Side-chain substitutions in a minibinder against a MarR-type protein

The target was an HTH marR-type domain-containing protein from Eubacteriales.

Target sequence: MSGCCGEEHFGALVGQTFRVIRRAMDARIAAEVTPELTGVRGMLLGEIVRANKENRDVYQRDVEHWMQIRRSSVTAVLQAMEQDGFITRCSVERDARLKRLNATAKGVAYHERIRLSIDNFERELQRGVEPERQAVARAVLEQILANAHSLAGETRPASESTAAENG

Starting binder sequence: MDEIEQKFIYYIEVFQIVKRYTKNEEHRERAKELAEASIKILNEYDDAKDENGGKPTPDLAERIKKLEVLNDGFTDARYGEVYRVYFG

The two are predicted to dock like this:
Amino acid sequence: MSGCCGEEHFGALVGQTFRVIRRAMDARIAAEVTPELTGVRGMLLGEIVRANKENRDVYQRDVEHWMQIRRSSVTAVLQAMEQDGFITRCSVERDARLKRLNATAKGVAYHERIRLSIDNFERELQRGVEPERQAVARAVLEQILANAHSLAGETRPASESTAAENG
Amino acid sequence: MDEIEQKFIYYIEVFQIVKRYTKNEEHRERAKELAEASIKILNEYDDAKDENGGKPTPDLAERIKKLEVLNDGFTDARYGEVYRVYFG
Repeated sequence: MSGCCGEEHFGALVGQTFRVIRRAMDARIAAEVTPELTGVRGMLLGEIVRANKENRDVYQRDVEHWMQIRRSSVTAVLQAMEQDGFITRCSVERDARLKRLNATAKGVAYHERIRLSIDNFERELQRGVEPERQAVARAVLEQILANAHSLAGETRPASESTAAENG
Repeated sequence: MDEIEQKFIYYIEVFQIVKRYTKNEEHRERAKELAEASIKILNEYDDAKDENGGKPTPDLAERIKKLEVLNDGFTDARYGEVYRVYFG
């Protein structure tokens, strides 16, 4: 540590903070709710719950189309979720290949538990930080994020900026 | 399903969420590019498993590793957007 021995570059501190927070949050969900709903399954469950609340029918082919991955991969994920009791997959009489997806009561409840776990984690993350200091820290991070966006060229036309980032 | 398959399916899901919900056109175009590349790699990986005793060629393994770096960077940067869609 040269000069100001305790100070890192601001970007390095932010990056480390993000990675530790992300890892801790994922571990919290796995331990407090279920490891079976981390990652892709948790996100798919959320989509199905949302569609059900909106009274939209969701079929396995919609997931296949949306994900653009092979049917066998989608089937494996959805079958595991069905086995664990988070969703149902029901054949439609008109077309046996058409599988309607619904979140079970367990699936809805587990989705809510994930939301609550994240909310609680966020509160705990800020424990011991006075509200005035929280407001200052938030304002600082928002300004740094805006500066980073500007430096990354995210206010330029989309066709230019994506080409420049290869590499 | 092995770790590489699970990882790439996760990436693809994140990219489809960003494509669908982002208000930033640059992020949408990048997510589209990474989704297409990741789908191609996943399919090649699955084909290699079926044909080569479950092991990718050295060339495919290198391409997987290279794409993982790009995918990790983008998913980290979009973390808040993804959670906001599902959990916020």

All structures and changes in binding described here came from computation, and none was measured.

The first trial changed D to E at binder position 47, and computed binding fell sharply from that of the starting design, which served as the reference. The aspartate, in helix 2, had formed a salt bridge with target R70. Glutamate kept the charge but added a methylene group, so the pairing may have depended on reach. The variant could not be placed reliably on the target, which left that explanation unconfirmed.

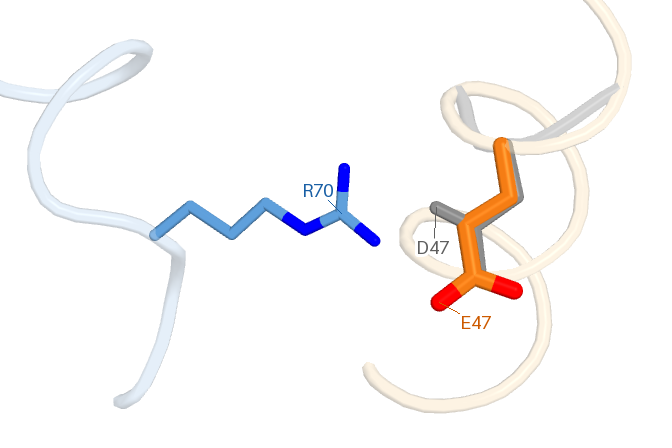
D to E at position 47, laid onto the reference pose, with the old side chain gray, the new one orange and target R70 blue. The close-ups each come from a single predicted structure, whose polar contacts are dashed; some don't hold up in repeat predictions, and the text doesn't count them.

With I to A at position 39, also in helix 2, the design was predicted to bind worse. The isoleucine had rested against target Q68. No dependable model of the new complex emerged, but a lone methyl group was probably too short to cover the same surface.

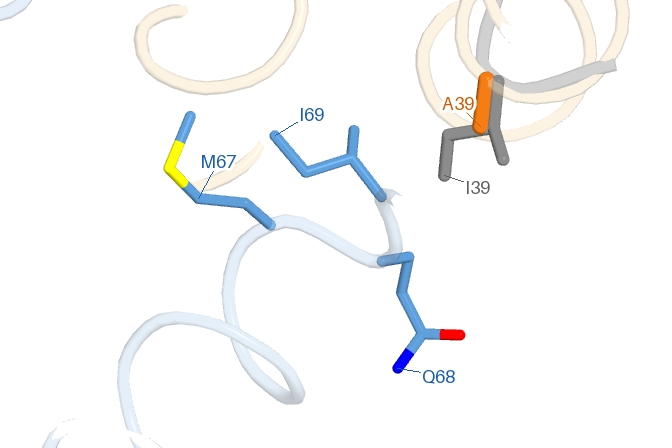
I to A at position 39, beside target M67, Q68 and I69.

The substitution Y to D at position 79, in helix 3, was far inferior by the score. The tyrosine had lain against target F18 and R22, both natural partners for an aromatic ring. Although the variant's binding mode was uncertain, aspartate plausibly carried a double cost, removing the ring and bringing a charge close to the nonpolar F18.

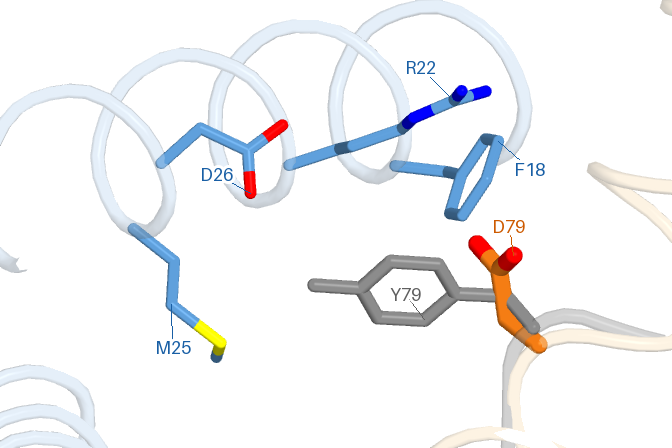
Y to D at position 79, laid onto the reference pose, with target F18, R22, M25 and D26.

Farther along helix 3, Y to F at position 86 left computed binding about the same. Tyrosine had touched target M43 and G46 and formed a hydrogen bond to the M43 backbone. Phenylalanine gave up that bond but sat against target G42 and M43, while binder M1 picked up a contact with target S73. The hydroxyl appeared dispensable, and the substitution was not kept.

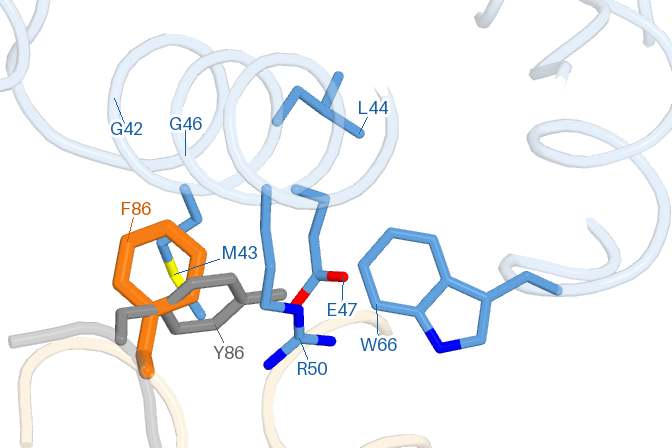
Y to F at position 86, among target residues including G42, M43 and G46.

Computed binding went down with I to T at position 9, in helix 1. The isoleucine had met target V40 and I69 in a purely aliphatic contact. Threonine, though similarly branched, is smaller and polar, and presumably suited that patch less well. The modelled complex was too uncertain to show its contacts.

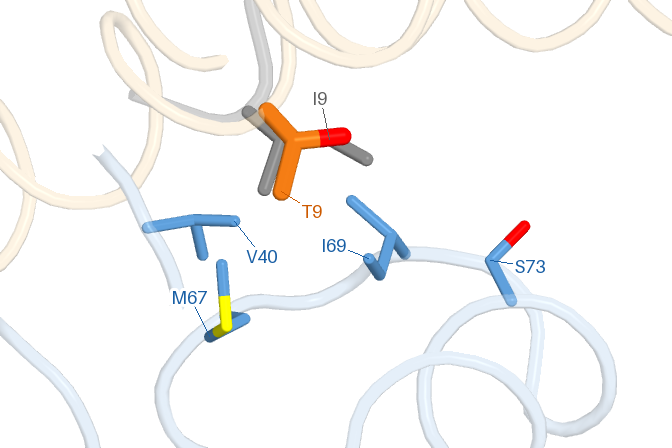
I to T at position 9, with target V40, M67, I69 and S73.

The next trial, Q to W at position 16 in helix 1, was inferior by the score. Glutamine had fitted against target W66 and M67 and made a hydrogen bond to the M67 backbone. Tryptophan contacted target E47 and W66 but lost both interactions with M67, and binder E13 exchanged target V40 for L44. The larger surface apparently did not make up for the glutamine's more specific fit.

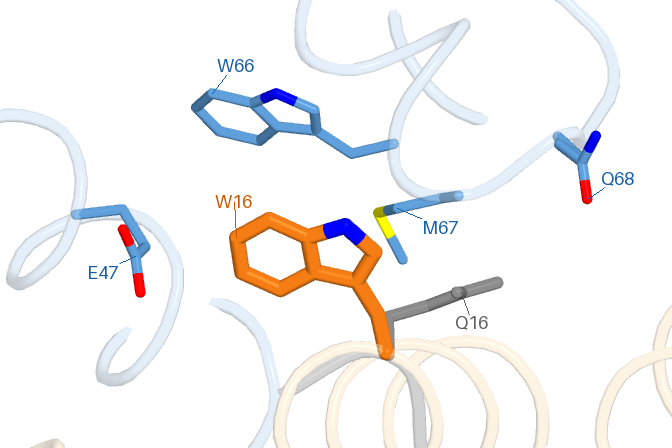
Q to W at position 16, with target E47, W66, M67 and Q68.

A variant with Y to G at position 79 was predicted to bind worse. Glycine left no side chain to meet target F18 and R22 and may also have loosened helix 3, though no reliable pose was available to check. The loss was smaller than with aspartate, consistent with one penalty for removing the ring and another for adding a charge.

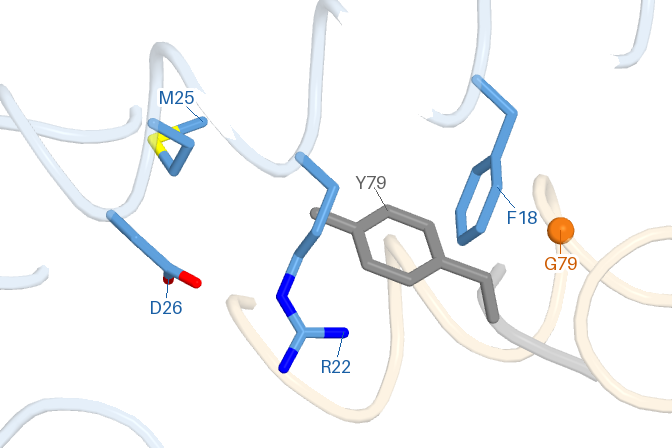
Y to G at position 79, facing target F18, R22, M25 and D26.

In helix 2, N to D at position 43 was level with the reference by the score. Asparagine had leaned on target R70 and hydrogen-bonded to it; aspartate held the same residue through a salt bridge and a backbone hydrogen bond. Elsewhere, binder M1 reached target S73, and binder E26 came near the like charge of target E154. Either polar side chain seemed an adequate partner for the arginine.

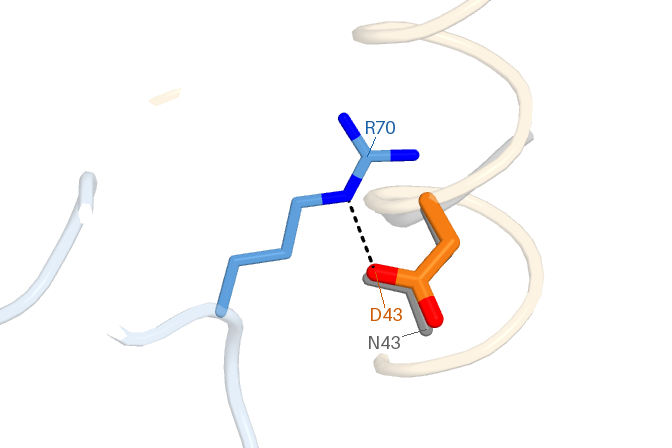
N to D at position 43, next to target R70.

Changing N to D at position 52 made no appreciable difference to computed binding. The position lay in a binder loop, and neither residue kept a steady contact with the target, so the new charge probably had little to act on. Binder M1 again gained a contact with target S73.

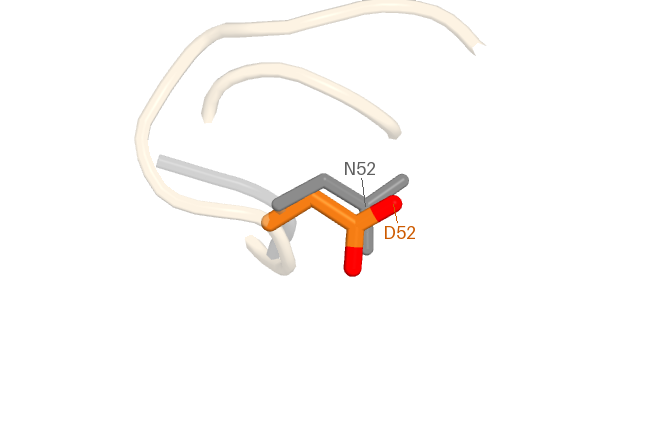
N to D at position 52, with the old binder laid onto the new pose and no target residue near enough to draw.

With Y to Q at position 10, in helix 1, the binder was predicted to bind about as well as before. Tyrosine had covered target G39 and M43, whereas glutamine lay against G39 and V40, and binder M1 once more met target S73. An aromatic ring did not seem necessary here. The starting design remained the reference.

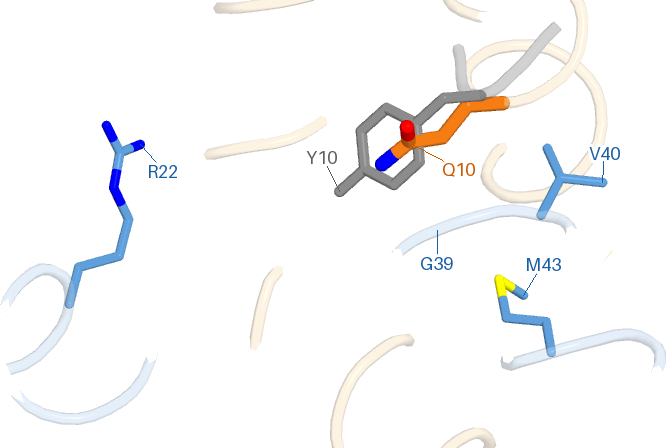
Y to Q at position 10, with target R22, G39, V40 and M43.

One helical turn away, E to L at position 13 sent computed binding up by a large margin, and this variant became the reference. Glutamate had sat among target V40, M43, W66 and M67, a nonpolar group offering no partner for its charge. Leucine contacted V40, M43, L44 and M67. Nearby, binder Y10 gained contact with target V40, binder R20 met target W66, and binder Y21 formed a hydrogen bond to target E47. Stripping water from a carboxylate is costly, and relief from that cost was a likely source of the gain.

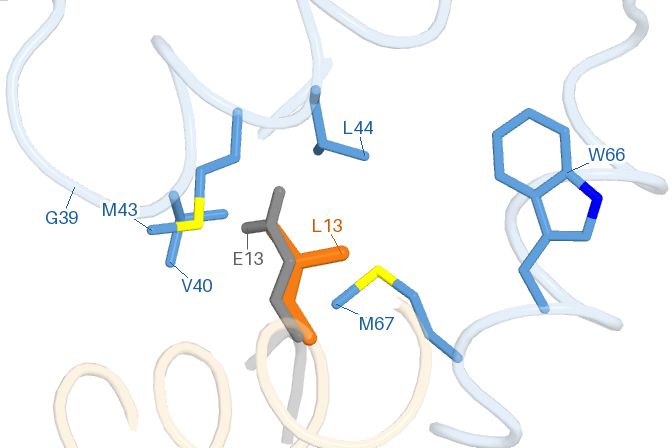
E to L at position 13, among target G39, V40, M43, L44, W66 and M67.

On that background, I to T at position 17 in helix 1 was superior by the score and was carried forward with L13 as the new reference. Isoleucine had pressed against target M43, while threonine only grazed target W66. Binder F87 gained contact with target G42 and a backbone hydrogen bond to target R115. In exchange, binder V14 left target M43, and binder Y86 lost a hydrogen bond to target E47. The threonine's own contacts did not explain the improvement, which may have come from a small resettling of helix 3.

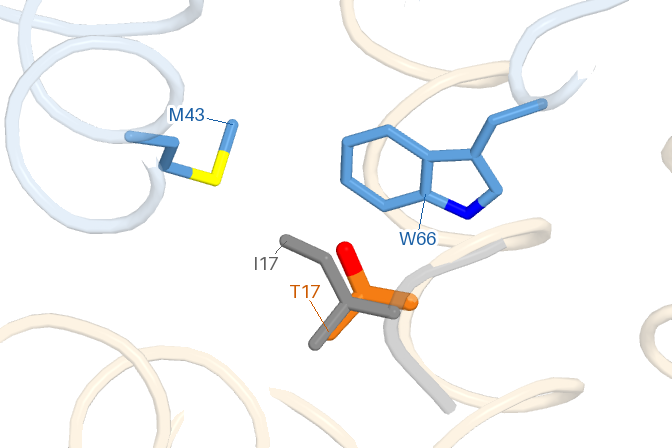
I to T at position 17, near target M43 and W66.

The substitution I to R at position 39 left computed binding essentially unchanged. Arginine preserved the contact with target Q68 and added hydrogen bonds to the backbone of target M67 and Q68. Binder M1, I12 and F87 gained contacts with target S73, M67 and M43, respectively, but binder L13 lost target M67, and binder Q16 lost hydrogen bonds to target W66 and M67. Taken with the alanine trial, this suggested that the position needed enough side chain to reach Q68, whether charged or not.

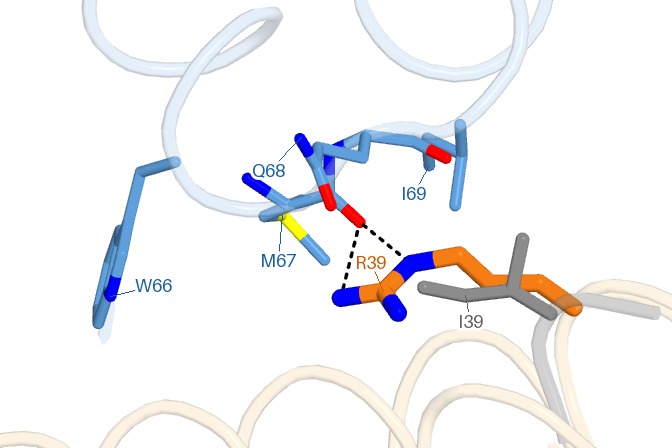
I to R at position 39, alongside target W66, M67, Q68 and I69.

In helix 1, R to I at position 20 was comparable to the reference by the score. Both residues touched target W66, but only arginine formed a salt bridge with target E47. Binder Y21 also lost its hydrogen bond to E47, as did binder Q16 its bonds to W66. New contacts from binder M1, V82 and Y86 to target S73, M43 and W66, respectively, may have offset those losses.

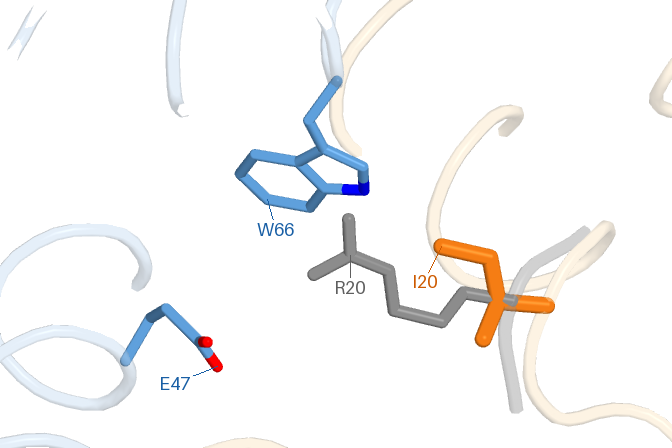
R to I at position 20, with target E47 and W66.

A design with D to E at position 76, in helix 3, was predicted to bind much like the reference. Glutamate stayed against target F18 but lacked the aspartate's salt bridge to target R22. That ion pair apparently contributed little, and the same lengthening that had been so costly at position 47 was tolerated here.

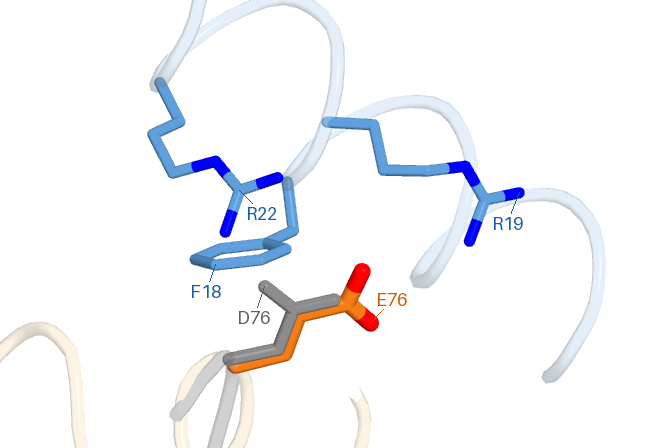
D to E at position 76, with target F18, R19 and R22.

Computed binding held steady with Y to L at position 83, in helix 3. Tyrosine had hydrogen-bonded to target D26 and touched target I118, whereas leucine settled against target M25. Binder V14 regained target M43, and binder F87 lost its backbone hydrogen bond to target R115. One nonpolar contact seemed able to stand in for another in this region.

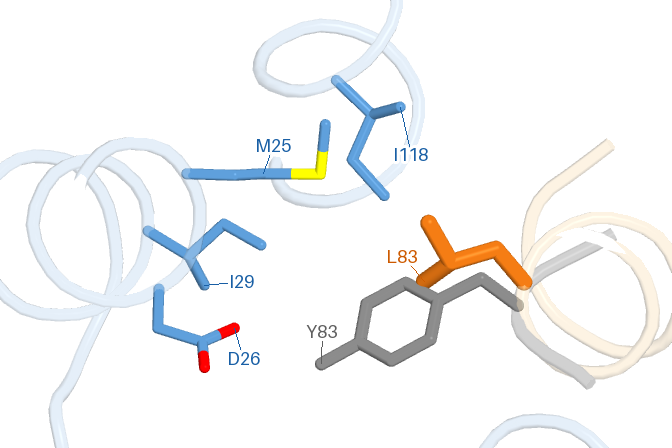
Y to L at position 83, among target M25, D26, I29 and I118.

The trial of L to A at position 13 came out about even by the score. In the reference, leucine reached target V40, M43, L44, W66 and M67, of which alanine retained only V40 and M43. Binder I12 gained target M67, while binder Q16 lost a backbone hydrogen bond to target W66 and binder R20 its salt bridge to target E47. Since so small a residue sufficed, the earlier gain probably owed more to removing glutamate than to leucine's bulk. The reference kept L13.

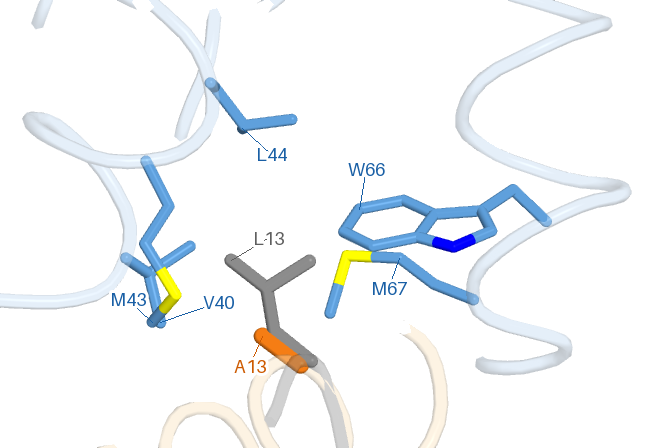
L to A at position 13, with target V40, M43, L44, W66 and M67.

With Y to H at position 86, predicted binding was about the same. In the reference, tyrosine lay against target M43, G46 and E47 and made a backbone hydrogen bond to target H111. Histidine kept all but the G46 contact and added a hydrogen bond to the M43 backbone. Binder V14 and Y21 gained contacts with target M43 and E47, respectively, while binder R20 lost its salt bridge and binder F87 its packing against target R115. As with phenylalanine, a different flat ring appeared sufficient.

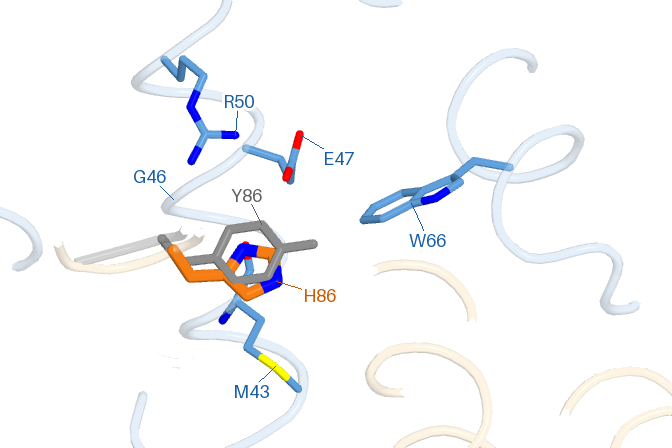
Y to H at position 86, with target M43, G46, E47, R50 and W66.

The best design overall carried two substitutions, E to L at position 13 and I to T at position 17. It was predicted to bind far better than the starting design, and its interface was modelled with confidence.

Final binder sequence: MDEIEQKFIYYILVFQTVKRYTKNEEHRERAKELAEASIKILNEYDDAKDENGGKPTPDLAERIKKLEVLNDGFTDARYGEVYRVYFG

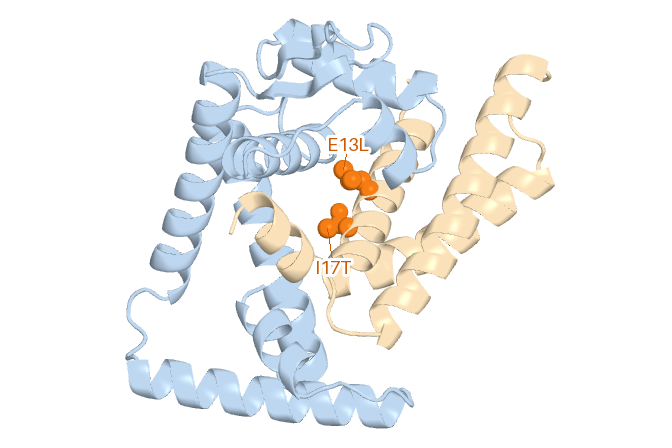
The whole final complex, with the target pale blue, the binder pale orange and the substituted side chains L13 and T17 as orange spheres.

The predictions favored, above all, a nonpolar residue at binder position 13, facing the target patch around V40 and M43; leucine and alanine both served, and glutamate was the residue to avoid. On the same helix they preferred isoleucine to threonine at position 9, against target V40 and I69, and glutamine to tryptophan at position 16, where it could bond to the target backbone at W66 and M67. Threonine was favored over isoleucine at position 17, for reasons that remained unclear.

In the other helices, computed binding depended on a sizeable side chain at position 39 against target Q68, on aspartate rather than glutamate at position 47 opposite target R70, and on tyrosine rather than aspartate or glycine at position 79 against target F18 and R22. Binder F87 lay against target I114 and I118 but was never varied. Binder positions 10, 20, 43, 52, 76, 83 and 86 accepted the substitutions tried, even where a hydrogen bond or salt bridge disappeared. In sum, the predictions favored keeping acidic groups out of the nonpolar contacts at positions 13 and 79, and preserving the fit at positions 9, 16, 39 and 47.